The target is the immunity protein Imm1 from Lentzea, or possibly one domain of it.

Target sequence: MSELAREFLMYVHTRANDRSAKRECWSYTRGEVTLTLGLGPGVGFALWTDGGSEWITSGGTNEDPVTYETDEETTEDFPAGCEHPIEVIIGVLERFVEHEDRSSDVRWASFRAASTRE

Its site combines a helical face bearing L4, E7, F8 and Y11, a strand running through W26 and Y28, and an acidic loop containing D71, E72 and E73. All structures and binding outcomes here are computed predictions, with no assay behind them.

Starting binder, a 64-residue minibinder: QRYEYQRLGGALFLFRVRERPPRRPLYKRERGRLYRLVPRIRYEIEIDGITISNTRFRPVEVPQ

A model of the two together, with the target as the first chain:
Amino acid sequence: MSELAREFLMYVHTRANDRSAKRECWSYTRGEVTLTLGLGPGVGFALWTDGGSEWITSGGTNEDPVTYETDEETTEDFPAGCEHPIEVIIGVLERFVEHEDRSSDVRWASFRAASTRE
Amino acid sequence: QRYEYQRLGGALFLFRVRERPPRRPLYKRERGRLYRLVPRIRYEIEIDGITISNTRFRPVEVPQ
């Protein structure tokens, strides 16, 4: 991992400690995979897009859907149960950066029907 | 091609910057004022083979 990559991850960690942070999204793309992180105040989610299939973190803490600012729209709603402590979500990013793998340390659920995107 | 430096944490990052019109008119209301979100600005940087990006909008207040 390059020093520049380490500095970016340090920034993400700093962002995670900002309890006033608004909910917004950053995308990390390698090959056919895009990992989208929603980063909020002490919480976040991850969305894994792989060849038309979309998977979102599940079994988390939010009882109702949550709204984040996204790439293509000002806001988008994400399902109940998608949010986890931000440290868990940063771990998902670190796994992707280091191994190009979807983390097995968190549950994932299908987010959208893949057949409509082919 | 346009580029911008951004200081994130302890380092400077050089982002590729692209302005694109929104696919549809986008608005937000904040403290009773209406804003149109124009232009759509995508920020991208490649680090270790990973393209890192986000998109921001510049709000412009709508008169009346």
């Amino acid at each position: 991992m390059s020093e520049l990559a380490r500095e970016f991850l340090m920034y993400v960690h700093t962002r995670a400690n900002d309890r006033s942070a608004k909910r917004e999204c950053w995308s990390y793309t390698r090959g056919e995979v895009t990992l989208t992180l929603g980063l909020g105040p002490g919480v976040g989610f991850a969305l894994w897009t792989d060849g038309g299939s979309e998977w979102i973190t599940s079994g988390g803490t939010n009882e109702d859907p949550v709204t984040y600012e996204t790439d293509e729209e000002t806001t988008e709603d994400f399902p109940a149960g998608c949010e986890h402590p931000i440290e868990v979500i940063i771990g998902v990013l670190e796994r992707f950066v280091e191994h190009e793998d979807r983390s097995s340390d968190v549950r994932w659920a299908s987010f959208r029907a893949a057949s409509t995107r082919e | 091609q346009r580029y911008e430096y951004q200081r994130l944490g302890g380092a400077l990052f050089l982002f590729r910057v692209r302005e694109r019109p929104p696919r549809r008119p986008l608005y937000k209301r904040e403290r009773g004022r209406l804003y149109r979100l124009v232009p759509r600005i995508r920020y991208e940087i490649e680090i270790d083979g990973i393209t890192i990006s986000n998109t921001r909008f510049r709000p412009v207040e709508v008169p009346q």

Binder T51 and S53 pair through their backbones with the target strand. Binder L8, F13, I47 and I52 gather around target F8, while several arginines face the acidic loop. Each design makes replacements in the template, the best binder so far, and is compared with it.

Design 1. N54F with F57Y is expected to weaken the complex. Binder F54 lies against target W26, as the asparagine does. Y57 trades packing on target T74 for a hydrogen bond to the backbone of E72. Elsewhere, binder F15 leaves target W26, and binder R24 and R40 lose their salt bridges to the acidic loop, which may outweigh the new bond.

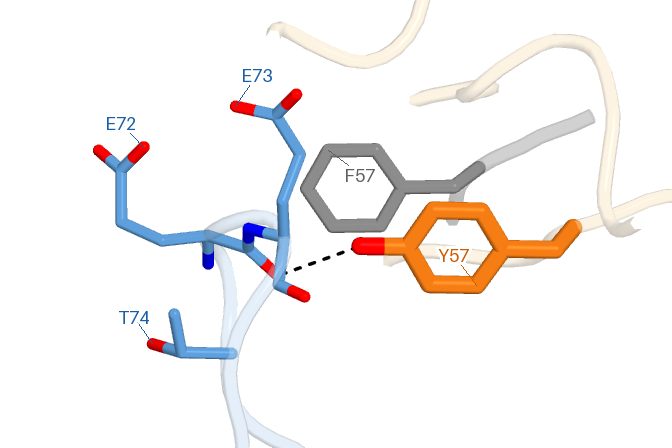
F57Y beside target E72, E73 and T74, with the old side chain gray, the new one orange and target residues blue. In every panel, a dashed line is a polar contact in that particular model; the description keeps to bonds found in a majority of the models.

Design 2. Predicted affinity after F13V, R23N, R40S and S53H is greatly reduced. No reliable placement emerges, so only the old contacts can guide us. Valine shrinks a side chain resting on target L4, E7 and F8, and both replaced arginines pair with target E72. Histidine adds bulk at the strand pairing. Any of these could contribute.

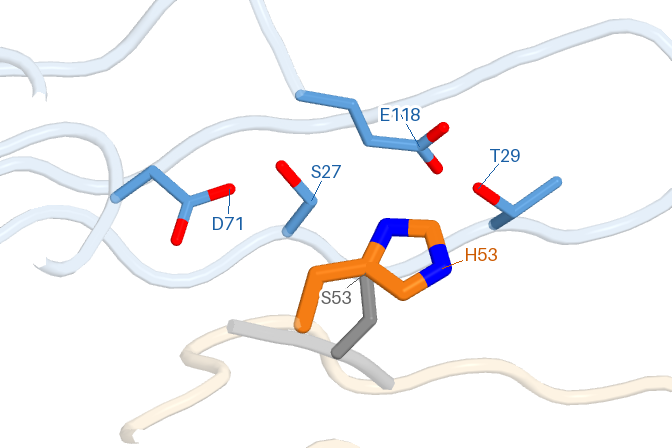
S53H with target S27, T29 and D71.

Design 3. For modelled binding, Q6L with N54P is very harmful, leaving the binder's position uncertain. Binder Q6 has no lasting target contact, whereas N54 touches target W26 from the pairing strand. Proline lacks a backbone NH and fits strands poorly, making it the likelier cause.

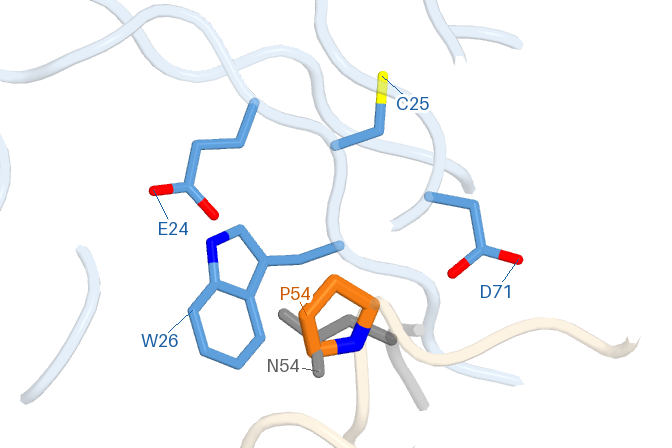
N54P with target E24, C25 and W26.

Design 4. Q6L, N54F, F57Y and P59W are expected to strengthen the complex. Binder Y57 now settles into the acidic loop, touching target E69, T70, E73 and T74 and hydrogen bonding to the backbone from T70 to E73. Tyrosine suits such a pocket because it offers both a ring and a hydroxyl. Binder R40 also engages target E72 more closely, while F54 stays on target W26 and F15 leaves it.

Only Q6L and P59W distinguish this from design 1, so one or both make the difference. Their own contacts explain little, since L6 has no steady partner and W59 only grazes target T74. Removing proline may let the strand seat Y57 better. All four replacements enter the template.

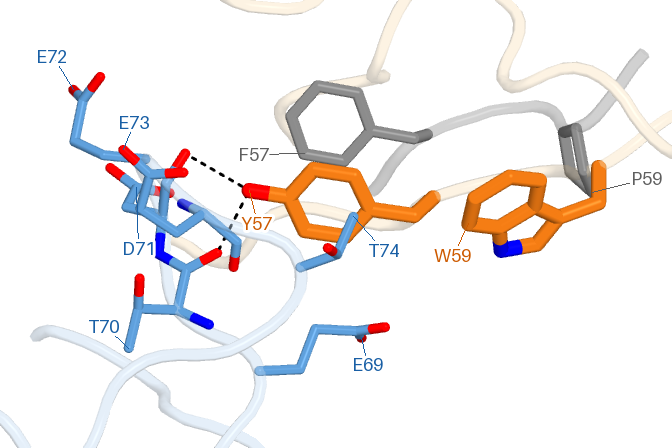
F57Y and P59W with target residues E69 through T74.

Design 5. Predicted affinity after F13K and T55Y is reduced. Binder K13 forms a salt bridge with target E7 but gives up the phenylalanine's packing on L4 and F8. Y55 still touches target D71, now bonding to its backbone, while binder R42 loses its bridge to D71 and R40 loosens on target E72. The new charge pair and some extra packing by binder L8 and I45 apparently cannot cover these losses.

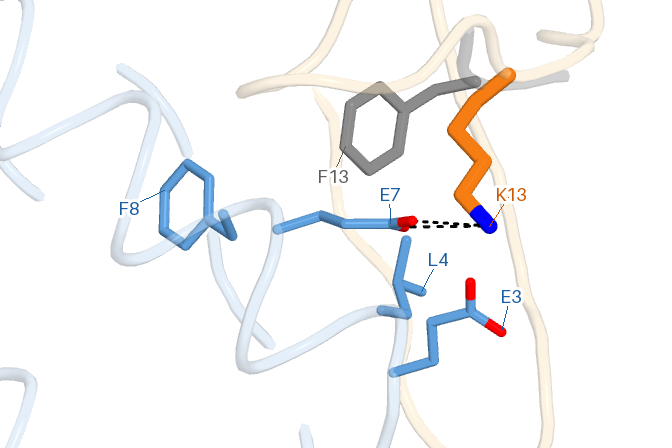
F13K with target L4, E7 and F8.

Design 6. For modelled binding, A11V, L26F, R40L and R42K are very harmful, and no dependable complex forms. Leucine cannot reproduce the salt bridge and hydrogen bonds from binder R40 to the acidic loop, and lysine shortens the reach from position 42 to target D71. The bulkier residues at binder 11 and 26 may also crowd target E7 and T74.

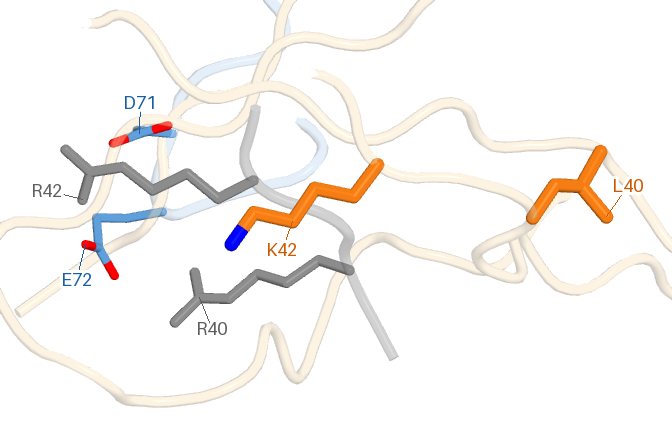
R40L and R42K with target D71 and E72.

Design 7. R56E with Y57W is expected to weaken the complex greatly, and the binder finds no clear position. Binder R56 pairs with target E24, which glutamate would repel. Tryptophan is larger than Y57 and lacks its hydroxyl, so it probably fits the loop poorly. The two effects cannot be separated.

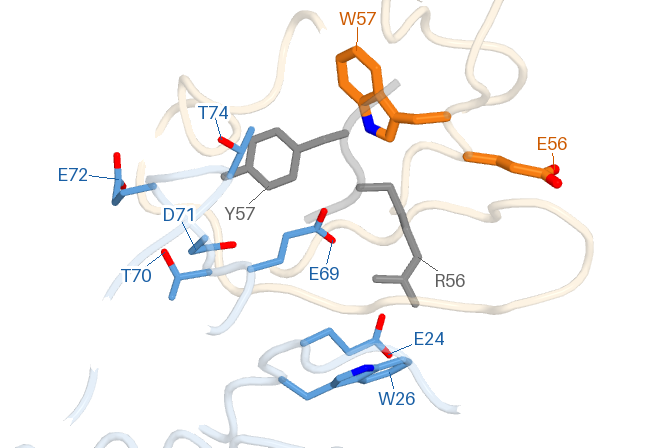
R56E and Y57W with target E24 and the loop around D71.

Design 8. Predicted affinity after L26E and R40K is improved. Binder L26 only brushes target T74, whereas E26 hydrogen bonds to it, although this brings a negative charge near target E73. K40 keeps the salt bridge to target E72 and the bond to the D71 backbone, shedding the arginine's other contacts. The new polar bond may help, but neither replacement is tested alone. Both join the template.

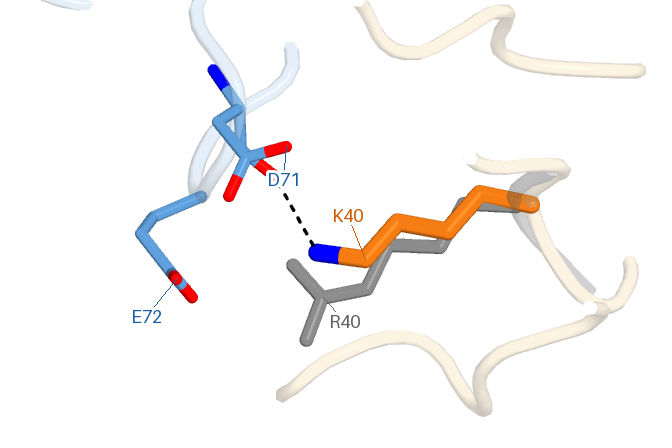
R40K with target D71 and E72.

Design 9. For modelled binding, R2Y, E26R, R42P and E44R are very harmful, with no trustworthy arrangement of the pair. Proline removes the bridge from binder R42 to target D71 and may disrupt its strand. Arginine at 26 displaces the glutamate that bonds to target T74. Binder R2 and E44 have no steady target partners.

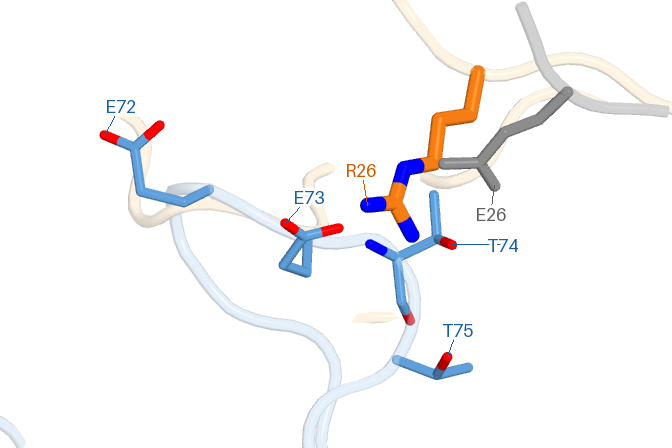
E26R with target E72, E73 and T74.

Design 10. F13W, E26K, I52A and S53R are expected to weaken the complex greatly. Binder K26 gains a salt bridge to target E73, though binder R24 loses its own, and R53 keeps the strand pairing while adding a bond to target T29. However, A52 retains only target Y28, losing the isoleucine's contacts with F8 and W26. Binder W13 and I47 also come away from target F8. Exposing this aromatic patch plausibly costs more than the polar contacts return.

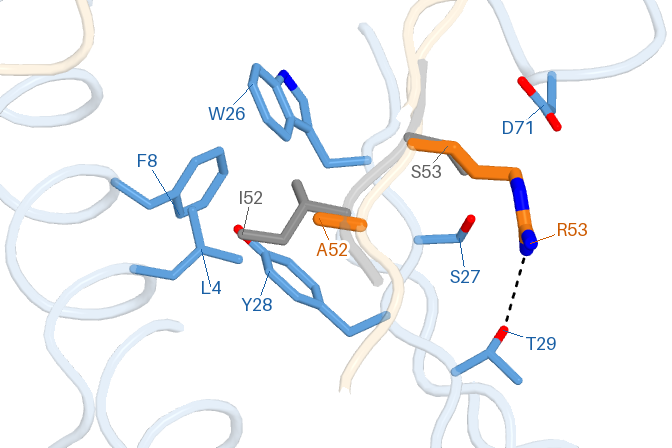
I52A and S53R with target F8, W26, Y28 and T29.

Design 11. Predicted affinity after E44R and T55V is greatly reduced, and the binder cannot be placed reliably. Valine resembles threonine in shape but cannot make the hydrogen bond from binder T55 to target D71. Binder E44 has no lasting target contact, so any effect of reversing its charge is probably indirect.

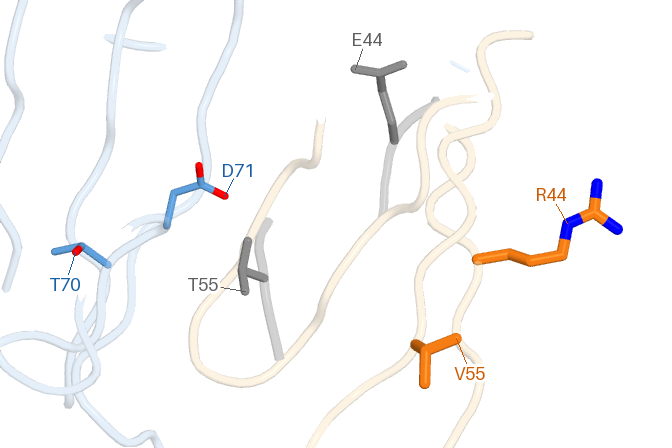
E44R and T55V with target T70 and D71.

Design 12. For modelled binding, R18D with Q64E is very harmful. Neither position holds onto the target before or after, yet the binder shifts: its L8 and F13 leave target F8, and its I47 leaves target A5. Added negative charge may be unwelcome near an acidic target, but direct contacts do not explain the shift.

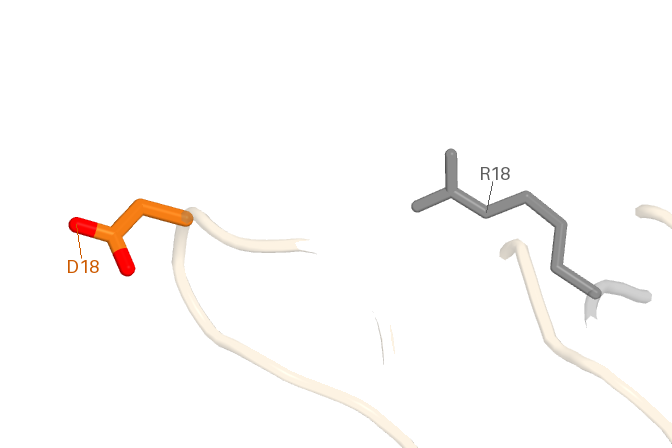
R18D, with no target residue close enough to be drawn.

Design 13. L8A, R24H, E26K and F54L are expected to weaken the complex greatly, leaving no convincing fit. Alanine withdraws most of the side chain that binder L8 lays on target F8 and Y11, and leucine offers target W26 less surface than F54. Mostly neutral histidine is also a poor substitute for binder R24 opposite target E73.

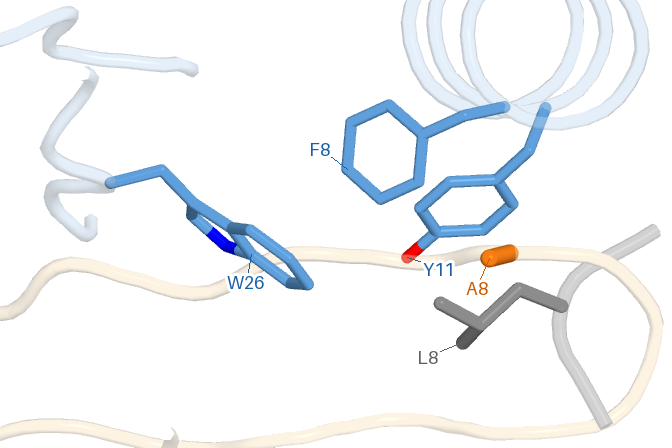
L8A with target F8, Y11 and W26.

Design 14. Predicted affinity after L8A, R24Y, I52R and R56Q is greatly reduced, with the docking unresolved. Arginine at binder 52 would put a charge among target F8, W26 and Y28 just as L8A thins the neighboring packing. Binder positions 24 and 56 also lose the charges that pair with target E73 and E24, respectively.

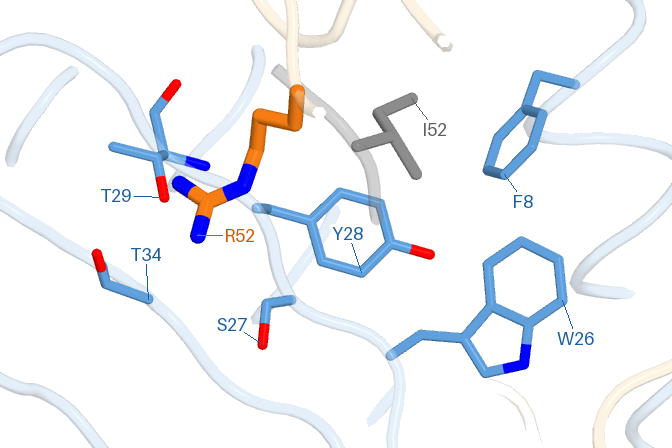
I52R with target F8, W26 and Y28.

Design 15. For modelled binding, T55V with Q64E is essentially inconsequential, and the template stays. Binder V55 still rests on target D71 without the hydrogen bond, and E64 has no steady partner. Since both replacements are tolerated here, suspicion falls on E44R in design 11 and R18D in design 12, although replacements need not act independently.

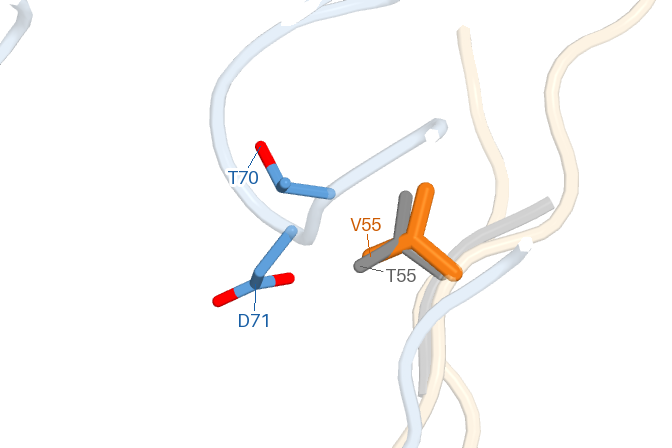
T55V with target T70 and D71.

Design 16. L8W, F13V, R20K and S53I are expected to weaken the complex greatly, and no settled binding mode appears. Enlarging binder L8 while shrinking F13 probably spoils their joint fit around target F8. Lysine may not span target D71 and E72 as binder R20 does, and isoleucine adds bulk at the strand pairing.

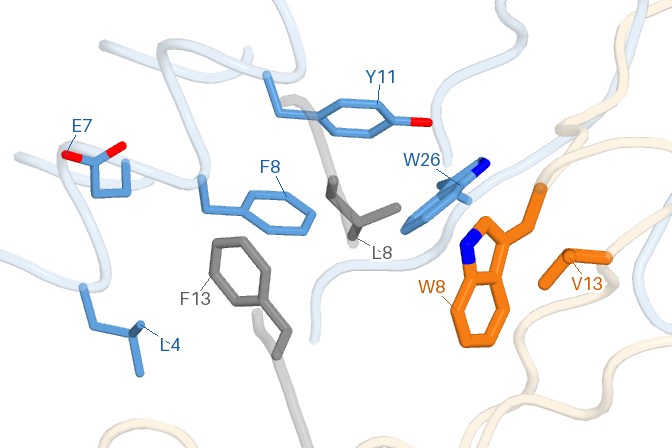
L8W and F13V with target L4, E7, F8 and Y11.

Design 17. Predicted affinity after E26Y, I52W, T55Y and W59N is greatly reduced, with no credible placement. Tryptophan may be too large for the space binder I52 fills among target F8, W26 and Y28. The other replacements alter the side chains meeting target D71 and T74, so the cause remains open.

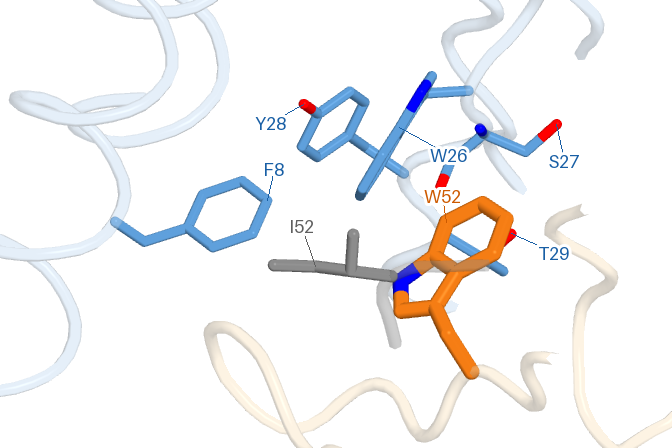
I52W with target F8, W26 and Y28.

The best overall is design 8, carrying Q6L, L26E, R40K, N54F, F57Y and P59W. Its interface is modelled with confidence, and it is predicted to bind far better than the starting binder.

Final sequence: QRYEYLRLGGALFLFRVRERPPRRPEYKRERGRLYRLVPKIRYEIEIDGITISFTRYRWVEVPQ

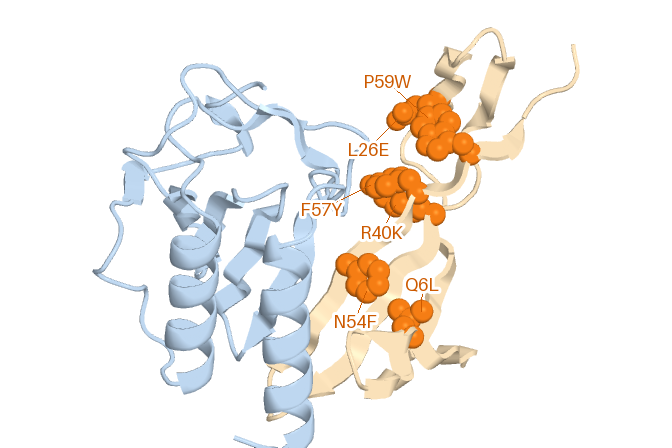
The whole final complex, with the target pale blue, the binder pale orange and side chains that differ from the start as orange spheres.

The predictions favor a binder that pairs its backbone with target S27 and T29 and covers the nonpolar patch around target F8 and W26. That means closely fitting hydrophobic side chains: leucine at binder 8, phenylalanine at 13 and 54, and isoleucine at 47, 50 and 52. Designs that shrink, enlarge or charge positions 8, 13 or 52 all fare worse, though always with other replacements present.

At the acidic loop, the predictions favor tyrosine at binder 57, in the company of L6 and W59, surrounded by positive side chains at 20, 23, 24, 40 and 42. Binder R56 supplies a partner for target E24. Lysine serves at binder 40 alongside a glutamate at 26 that bonds to target T74, and position 55 accepts threonine or valine. They argue against proline within the contacting strands, trading hydrophobic packing for salt bridges, and reversing charges at binder 18 or 44, even though neither steadily touches the target.